Mutational analysis of a minibinder against a pyridoxamine 5'-phosphate oxidase domain

The target was a pyridoxamine 5'-phosphate oxidase N-terminal domain-containing protein from Acidimicrobiia, with the sequence: MVLTSRDDLRMIYREARGGAVDKVIHELDHHCRDFLAKSPFMVLSTADANGTVDGSPKGGEPGFAREIDGGRVAWADSSGNNRLDSFENLVANPSVAMLFMIPGLNETLRINGTAALLTDSDLCESFSLGDKPAKVVVAVTVDEAYMHCAKAFRRASLWEPESWLEAEALPSGVEMLRDHAAIDAPVEVLAERYEADTKATLWAPGGGNLDE

The starting design was a 70-residue minibinder: MEDYENMSPAEKINRAGMLIGRANKARRAGAPVAEVRAFYEEALSILEGLPFPESRPHTREKIRDYLARS

Predicted structure:
């Protein structure tokens, strides 16, 4: 049987209550700011007008995403593959969820809110990647924030280096790309191109198309 | 000076970002090199006062590259 209603769910799951509900806050506090200052990474979730969703990794140095005025969390768009799936979603549907992580910590900070894509010169300069200003700053007005214990990280031993695969056992992202995109080139050539492009663009602002 | 002693790491990171932005804007506007350097030097001082990795080593490296060239 497929569960298709709230009543179906509540035949299996009890209502959320107590700490699970009360922990949600509706603005950033000092705990959120401390978490953000230490976090180098988050997953951004967006959806188009029809509910088709995207998940996109975002990262940088700790504090890459930080509070700005008006109760907002902001970060600079950085160089990627120019698909812009998240940005196309945001112009159609500004609702977002952000899942922040700190390597070594089994808790996450979740922030839900409403995003805007900003090009204000002073703001973009304050989010510079070195001496280059951001071309776009994403700013999320916070609707909800809460800490969540990530039992999934513990089950996966995510932060335990002893549990990670040996290098030889890792999937080859370059081989996967070659095969999925039907690229007629040796894996070694593609790997060199990928490494060179990554080194050239790792800290570049978004808006330039350097992916070939 | 006293402001930095009482600032959280998040506030320090945001202040440093603002100073870097001011430095970049002044540089593009043709401001005196000493003024541009002063903004970068203050930002670097703030970040150097944070523990690793909050001290943002990549950002500090880029600031030092500019200061070495100017």
């Amino acid at each position: 049987m497929v569960l298709t209603s709230r009543d179906d769910l509540r035949m299996i799951y009890r209502e959320a209550r107590g700490g699970a509900v009360d922990k949600v806050i509706h603005e950033l506090d000092h705990h959120c700011r401390d978490f953000l200052a230490k976090s180098p990474f988050m997953v951004l979730s967006t959806a188009d007008a029809n509910g088709t969703v995207d998940g996109s990794p975002k990262g940088g140095e700790p504090g890459f995403a930080r509070e700005i005025d008006g109760g907002r969390v902001a970060w600079a768009d950085s160089s990627g593959n120019n698909r812009l799936d998240s940005f196309e979603n945001l112009v159609a549907n500004p609702s977002v969820a952000m899942l922040f992580m700190i390597p070594g910590l089994n808790e996450t900070l979740r922030i839900n809110g409403t995003a805007a894509l900003l090009t204000d010169s002073d703001l973009c300069e304050s989010f510079s990647l070195g001496d280059k200003p951001a071309k776009v700053v994403v700013a999320v007005t916070v609707d909800e924030a809460y800490m969540h214990c990530a039992k999934a990280f513990r089950r996966a031993s995510l932060w335990e280096p002893e549990s990670w695969l040996e290098a030889e056992a890792l999937p080859s992202g370059v081989e996967m790309l070659r095969d999925h995109a039907a690229i007629d080139a040796p894996v070694e050539v593609l790997a060199e191109r990928y490494e060179a492009d990554t080194k050239a663009t790792l800290w570049a602002p978004g808006g330039g198309n350097l992916d070939e | 000076m006293e402001d930095y002693e009482n600032m959280s790491p998040a506030e320090k990171i945001n202040r440093a970002g603002m100073l870097i932005g001011r430095a970049n804007k002044a540089r593009r506007a043709g401001a005196p090199v000493a003024e541009v350097r002063a903004f970068y030097e203050e930002a670097l001082s703030i970040l150097e006062g944070l523990p690793f990795p909050e001290s943002r080593p990549h950002t500090r490296e880029k600031i030092r590259d500019y200061l070495a060239r100017s």

The site on the target comprised a helical patch from Arg33 to Lys38, a loop and strand from Glu61 to Ile68, an acidic helix bearing Asp122 and Glu125, the following loop from Ser128 to Pro133, and Trp203. The binder faced it with helix 1, helix 3 and the loop preceding helix 3. All structures and binding outcomes described here were computed, and none was measured.

1. The first variant had valine in place of Ile13 and methionine in place of Arg28, both on binder helix 1. Ile13 had rested against target Ala37, and Arg28 had formed a salt bridge with target Glu125. Predicted affinity fell far below that of the starting design, which was retained. The complex could not be modelled reliably, so the effects of a shorter side chain and a lost charge could not be separated.

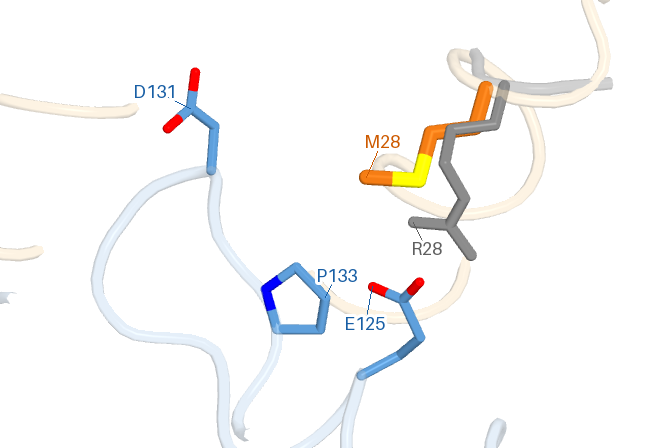
Methionine (orange) in place of Arg28 (gray), overlaid on the earlier pose, with target Glu125, Asp131 and Pro133 (blue). Throughout, dashed lines are the polar contacts of just the one model drawn; the text goes by what most predictions agree on, which may be fewer bonds.

2. Valine in place of Arg28 was combined with asparagine in place of Glu54. The arginine had paired with target Glu125, while the glutamate, in the binder loop, had lain against target Lys38 and near the like-charged Asp34. This variant underperformed the starting design in silico. No dependable pose emerged, but any relief of repulsion from Asp34 was apparently outweighed by other losses.

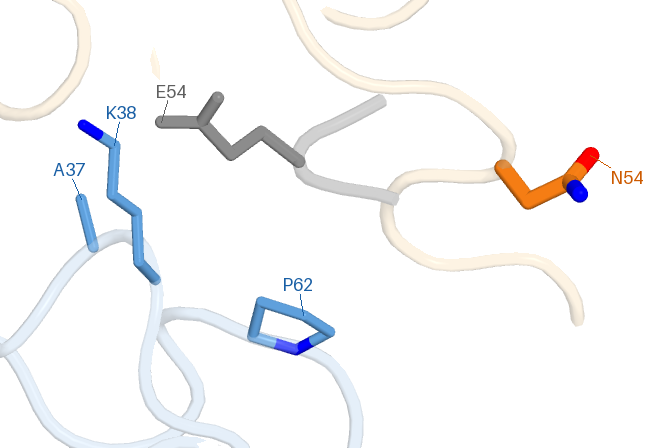
Asparagine in place of Glu54, overlaid on the earlier pose, with target Ala37, Lys38 and Pro62.

3. Lysine in place of Asn24 altered a helix 1 residue that had hydrogen-bonded to target Ser128. The mutation was expected to hurt binding, and the starting design stood. The binder's placement was uncertain, although a long, charged side chain may have been a poor substitute for a compact amide beside this target loop.

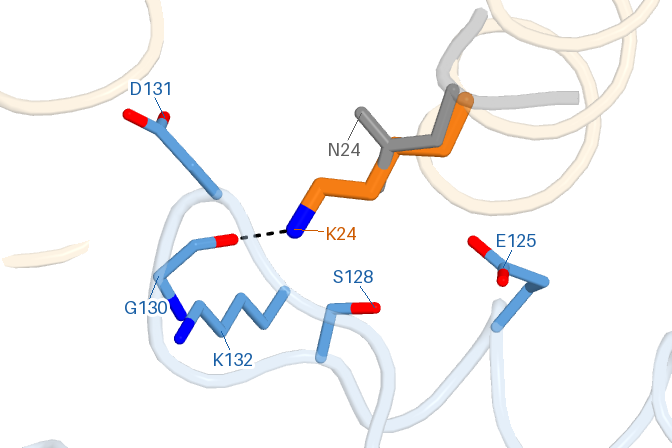
Lysine in place of Asn24, with target Glu125, Ser128, Gly130, Asp131 and Lys132.

4. Phenylalanine was introduced in place of both Arg56, in the binder loop, and Lys62, on helix 3. Arg56 had contacted target Glu61 and hydrogen-bonded to the Pro62 backbone, close to the like-charged Arg66; Lys62 had touched target Gly130. The modelled interface improved, making this the best design so far. Phe56 lay against target Glu61 and Gly63, with a hydrogen bond between its backbone and that of Pro62, while Phe62 covered target Gly130 and Asp131. Helix 1 gained contacts with target Ile68, Gly130 and Asp131 but lost packing against Arg33, Ala37 and Arg66. Flat rings probably suited the exposed backbone around these glycines, and removing a repulsion may have helped, but neither mutation could be credited alone.

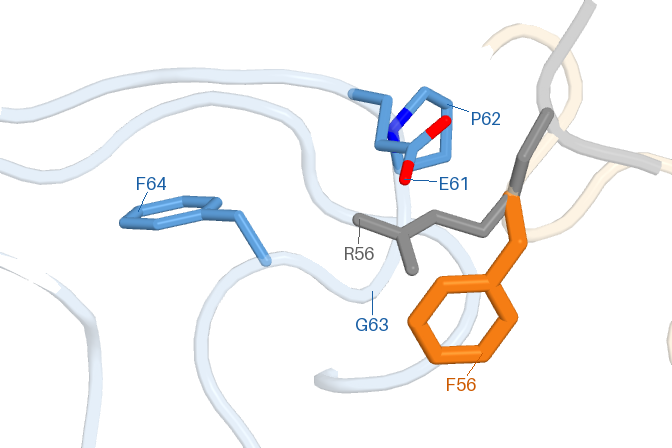
Phenylalanine in place of Arg56, with target Glu61, Pro62, Gly63 and Phe64.

5. Helix 3 of this new design received lysine in place of Pro57 and glycine in place of Phe62. The proline had contacted target Glu61 and Pro62, and the phenylalanine target Gly130 and Asp131. Predicted affinity fell steeply. Lys57 made only a backbone hydrogen bond to target Glu61, Gly62 had no stable partner, and binder Asn14 and Asn24 lost contacts. Removing both rings likely stripped away useful packing surface.

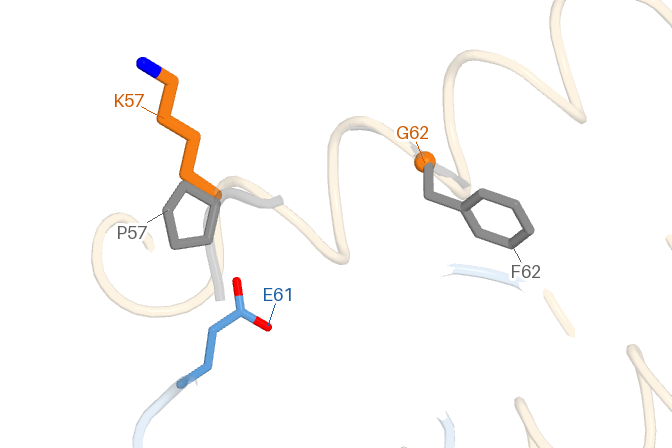
Lysine in place of Pro57 and glycine in place of Phe62, with target Glu61 and the old binder overlaid on the new pose.

6. Lysine in place of Met18 accompanied methionine in place of Arg28 on helix 1. Met18 had grazed target Ser126, whereas Arg28 had engaged both target Glu125 and the Asp131 backbone. The variant greatly underperformed the best design so far in silico. The binder adopted a different pose, with Lys18 brushing target Asp69 and Arg72, and Met28 brushing target Glu27. Either mutation could have displaced the helix.

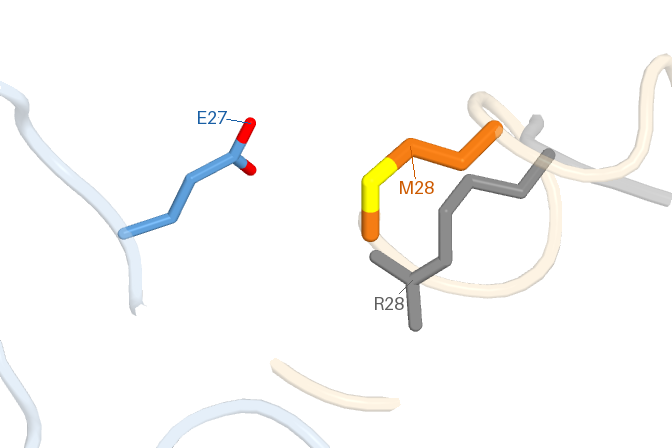
Methionine in place of Arg28, with target Glu27 and the old binder overlaid on the new pose.

7. Isoleucine in place of Asn14 was paired with glutamate in place of Gly17, again on helix 1. Asn14 had hydrogen-bonded to target Arg66 and the Glu67 backbone and touched Ile68; Gly17 had skimmed target Arg66, Glu125 and Ser126. The pair was predicted to diminish binding severely. No trustworthy pose was obtained, leaving lost hydrogen bonds and crowding at position 17 as conjectures.

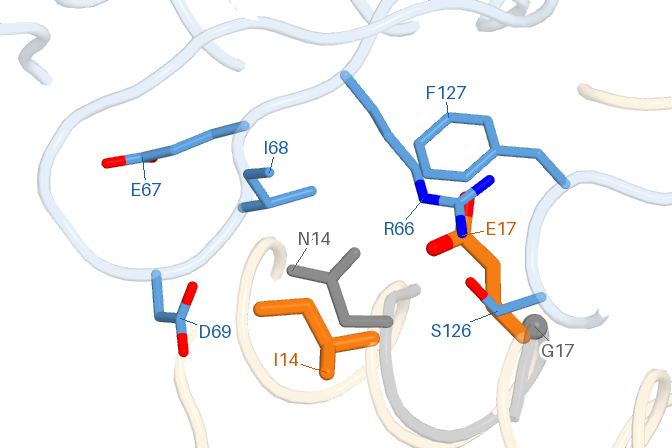
Isoleucine in place of Asn14 and glutamate in place of Gly17, overlaid on the earlier pose, with target Arg66 to Asp69, Ser126 and Phe127.

8. Methionine in place of His58 changed a helix 3 residue that had lain against target Glu61 and Trp203, with a backbone hydrogen bond to Glu61. Predicted affinity rose, and the mutation was carried forward. Met58 kept the same contacts, so these did not explain the gain; a flexible, nonpolar side chain may have fitted the tryptophan ring more closely.

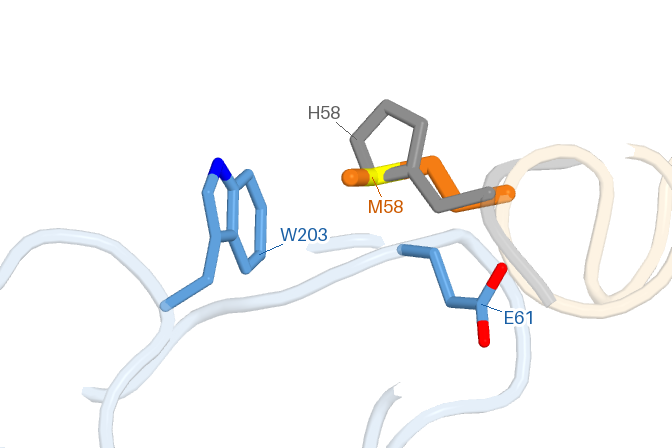
Methionine in place of His58, with target Glu61 and Trp203.

9. The binder loop took histidine in place of Phe52 and lysine in place of Glu54. Phe52 had contacted target Asp34 and Ala37, and Glu54 target Lys38. The modelled interface deteriorated sharply. His52 touched target Lys38 instead, Lys54 made no lasting contact, and helix 1 lost packing against target Glu67 and Ile68. Both the smaller, more polar ring and a positive charge near Lys38 could have contributed.

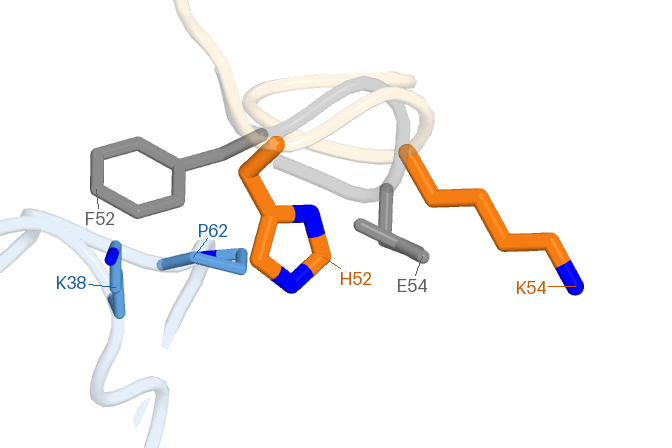
Histidine in place of Phe52 and lysine in place of Glu54, with target Lys38 and Pro62 and the old binder overlaid on the new pose.

10. Tyrosine in place of Phe52 added a hydroxyl to the ring that had rested on target Asp34 and Ala37. This variant outperformed the best design so far in silico and replaced it. Tyr52 retained both partners without a new hydrogen bond to the target. The contacts left the benefit unexplained, though a polar tip may have suited this charged patch.

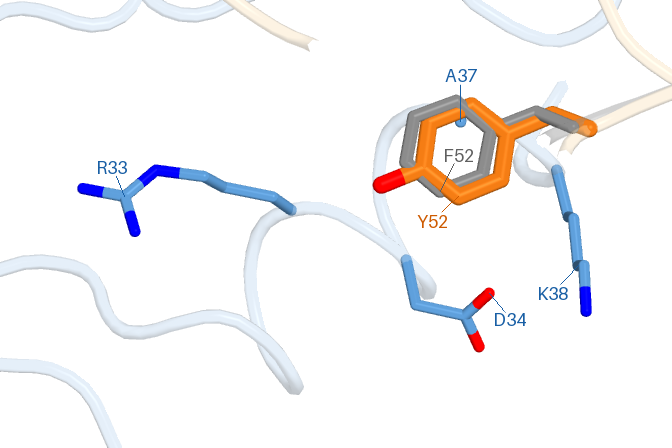
Tyrosine in place of Phe52, with target Arg33, Asp34, Ala37 and Lys38.

11. Glutamate in place of Arg28 was tested with leucine in place of Phe62. The arginine had held target Glu125 and the Asp131 backbone, and the ring had covered target Gly130 and Asp131. Predicted affinity fell. Glu28 only grazed target Lys132, and Leu62 found no consistent partner. Binder Lys25 switched its salt bridge from target Asp122 to Glu125, perhaps partly compensating for the missing arginine.

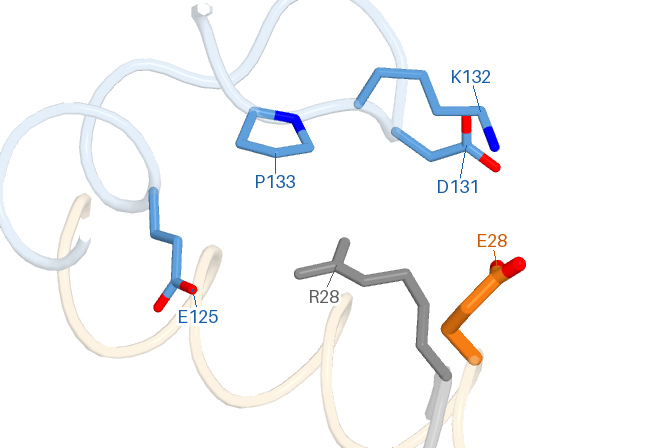
Glutamate in place of Arg28, with target Glu125, Asp131, Lys132 and Pro133.

12. Proline in place of Gly17 modified the point where helix 1 had lightly touched target Arg66, Glu125 and Ser126. The mutation was expected to hurt binding substantially. Pro17 made fuller contact with target Arg66 and Ser126, but binder Lys25 lost target Asp122 and Glu125, and Asn24 lost its hydrogen bond to target Gly130. Proline may have distorted the helix or wedged it away from the surface.

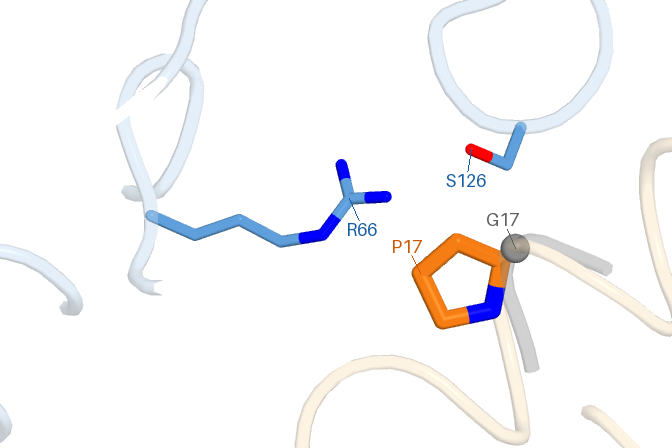
Proline in place of Gly17, with target Arg66 and Ser126.

13. Leucine in place of Arg28 came with phenylalanine in place of Tyr52. Arg28 had bonded to target Glu125 and Asp131, and Tyr52 had lain on target Asp34 and Ala37. The modelled interface deteriorated greatly. Leu28 simply rested against target Asp131, Phe52 contacted target Arg33, Asp34 and Ala37, and binder Asn14 and Asn24 lost hydrogen bonds. Because phenylalanine had served in earlier best designs, losing the arginine probably added to the cost of the reversion.

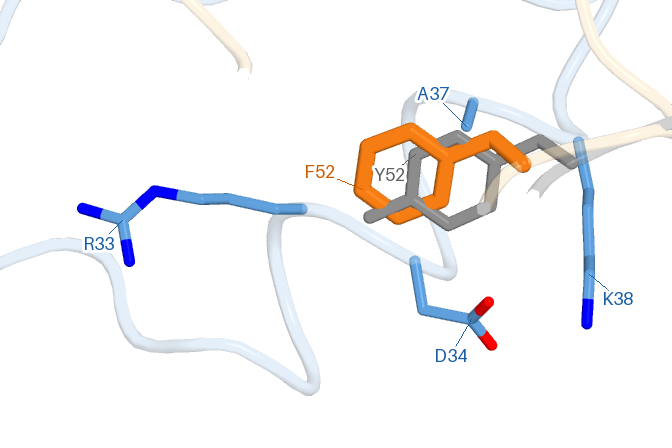
Phenylalanine in place of Tyr52, with target Arg33, Asp34, Ala37 and Lys38.

14. Tyrosine in place of Lys25 changed a helix 1 residue that had formed a salt bridge with target Asp122 and leaned on Glu125. Predicted affinity fell by a wide margin. Tyr25 scarcely reached Glu125, and contacts with target Ile68 and Gly130 disappeared elsewhere. This single mutation suggested that the target's acidic helix favored a positive partner here.

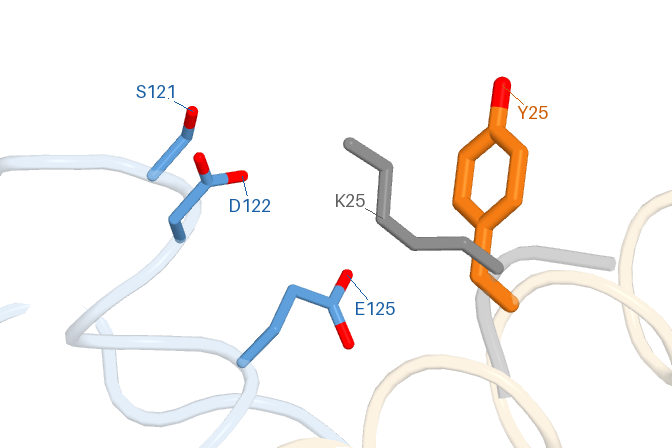
Tyrosine in place of Lys25, with target Ser121, Asp122 and Glu125.

15. Isoleucine in place of Phe56 was combined with asparagine in place of Phe62. These rings had covered target Glu61 to Gly63 and target Gly130 and Asp131, respectively. The variant heavily underperformed in silico. Ile56 touched only target Pro62, Asn62 just brushed target Gly130, and other binder contacts shifted toward target Arg33 and Ala37. This was consistent with a preference for aromatic surfaces, without showing which ring mattered more.

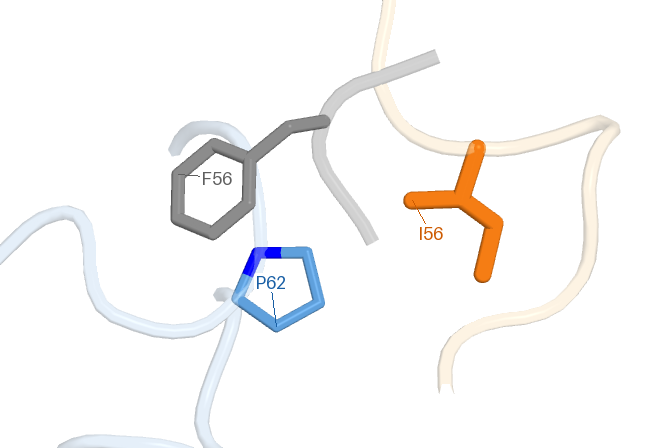
Isoleucine in place of Phe56, with target Pro62 and the old binder overlaid on the new pose.

16. Arginine in place of Glu54 reversed the charge of a loop residue that had made only glancing contact with target Lys38 and Pro62. The mutation was predicted to diminish binding strongly. Arg54 grazed target Pro62, and binder Ser55 gained a hydrogen bond to the target Ala37 backbone. These contacts did not account for the loss, which may have reflected longer-range repulsion from Lys38.

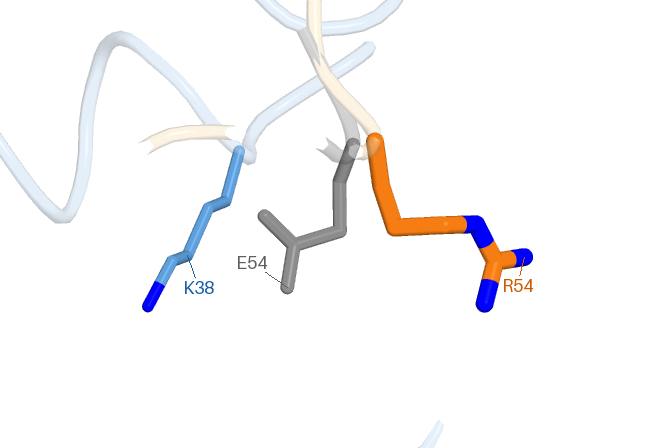
Arginine in place of Glu54, with target Lys38.

17. Leucine in place of Ser55 enlarged a loop residue that had sat against target Ala37. The modelled interface deteriorated markedly. The pose shifted, Leu55 had no persistent contact, and the binder lost its links to target Asp122 and Gly130. The space beside Ala37 was probably too small for leucine.

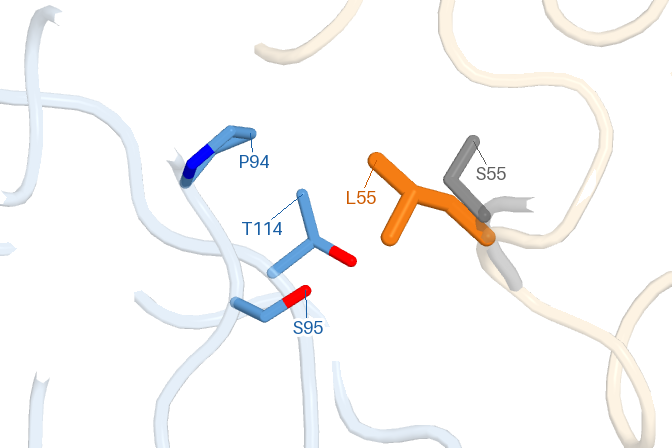
Leucine in place of Ser55, with target Pro94, Ser95 and Thr114 and the old binder overlaid on the new pose.

The best design overall was variant 10, carrying Tyr52, Phe56, Met58 and Phe62. It far outperformed the starting design in silico, and its interface was predicted with confidence.

Its sequence was: MEDYENMSPAEKINRAGMLIGRANKARRAGAPVAEVRAFYEEALSILEGLPYPESFPMTREFIRDYLARS

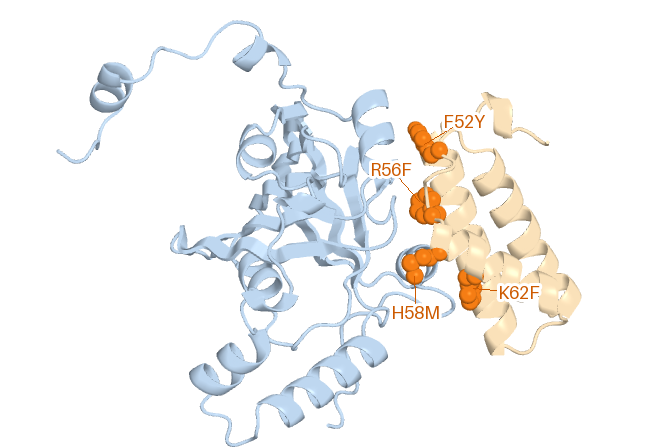
The final complex, with the target pale blue, the binder pale orange and side chains that differ from the start as orange spheres.

Taken together, the predictions favored aromatic and nonpolar packing from the binder loop and helix 3: tyrosine at position 52 against target Asp34 and Ala37, methionine at 58 against target Trp203, and phenylalanines at 56 and 62, never tested singly, over target Gly63 and Gly130. Binder Pro57 and Thr59 added packing and hydrogen bonds, respectively, at target Glu61.

On helix 1, the predictions favored polar side chains: asparagine at 14 for target Arg66 and Glu67, asparagine at 24 for target Ser128 and Gly130, and positive charges at 25 and 28 for target Asp122 and Glu125, although Arg28 was never mutated alone. They argued against proline in place of Gly17, bulk in place of Ser55, a positive charge in place of Glu54, and removal of the basic residues facing the target's acidic helix.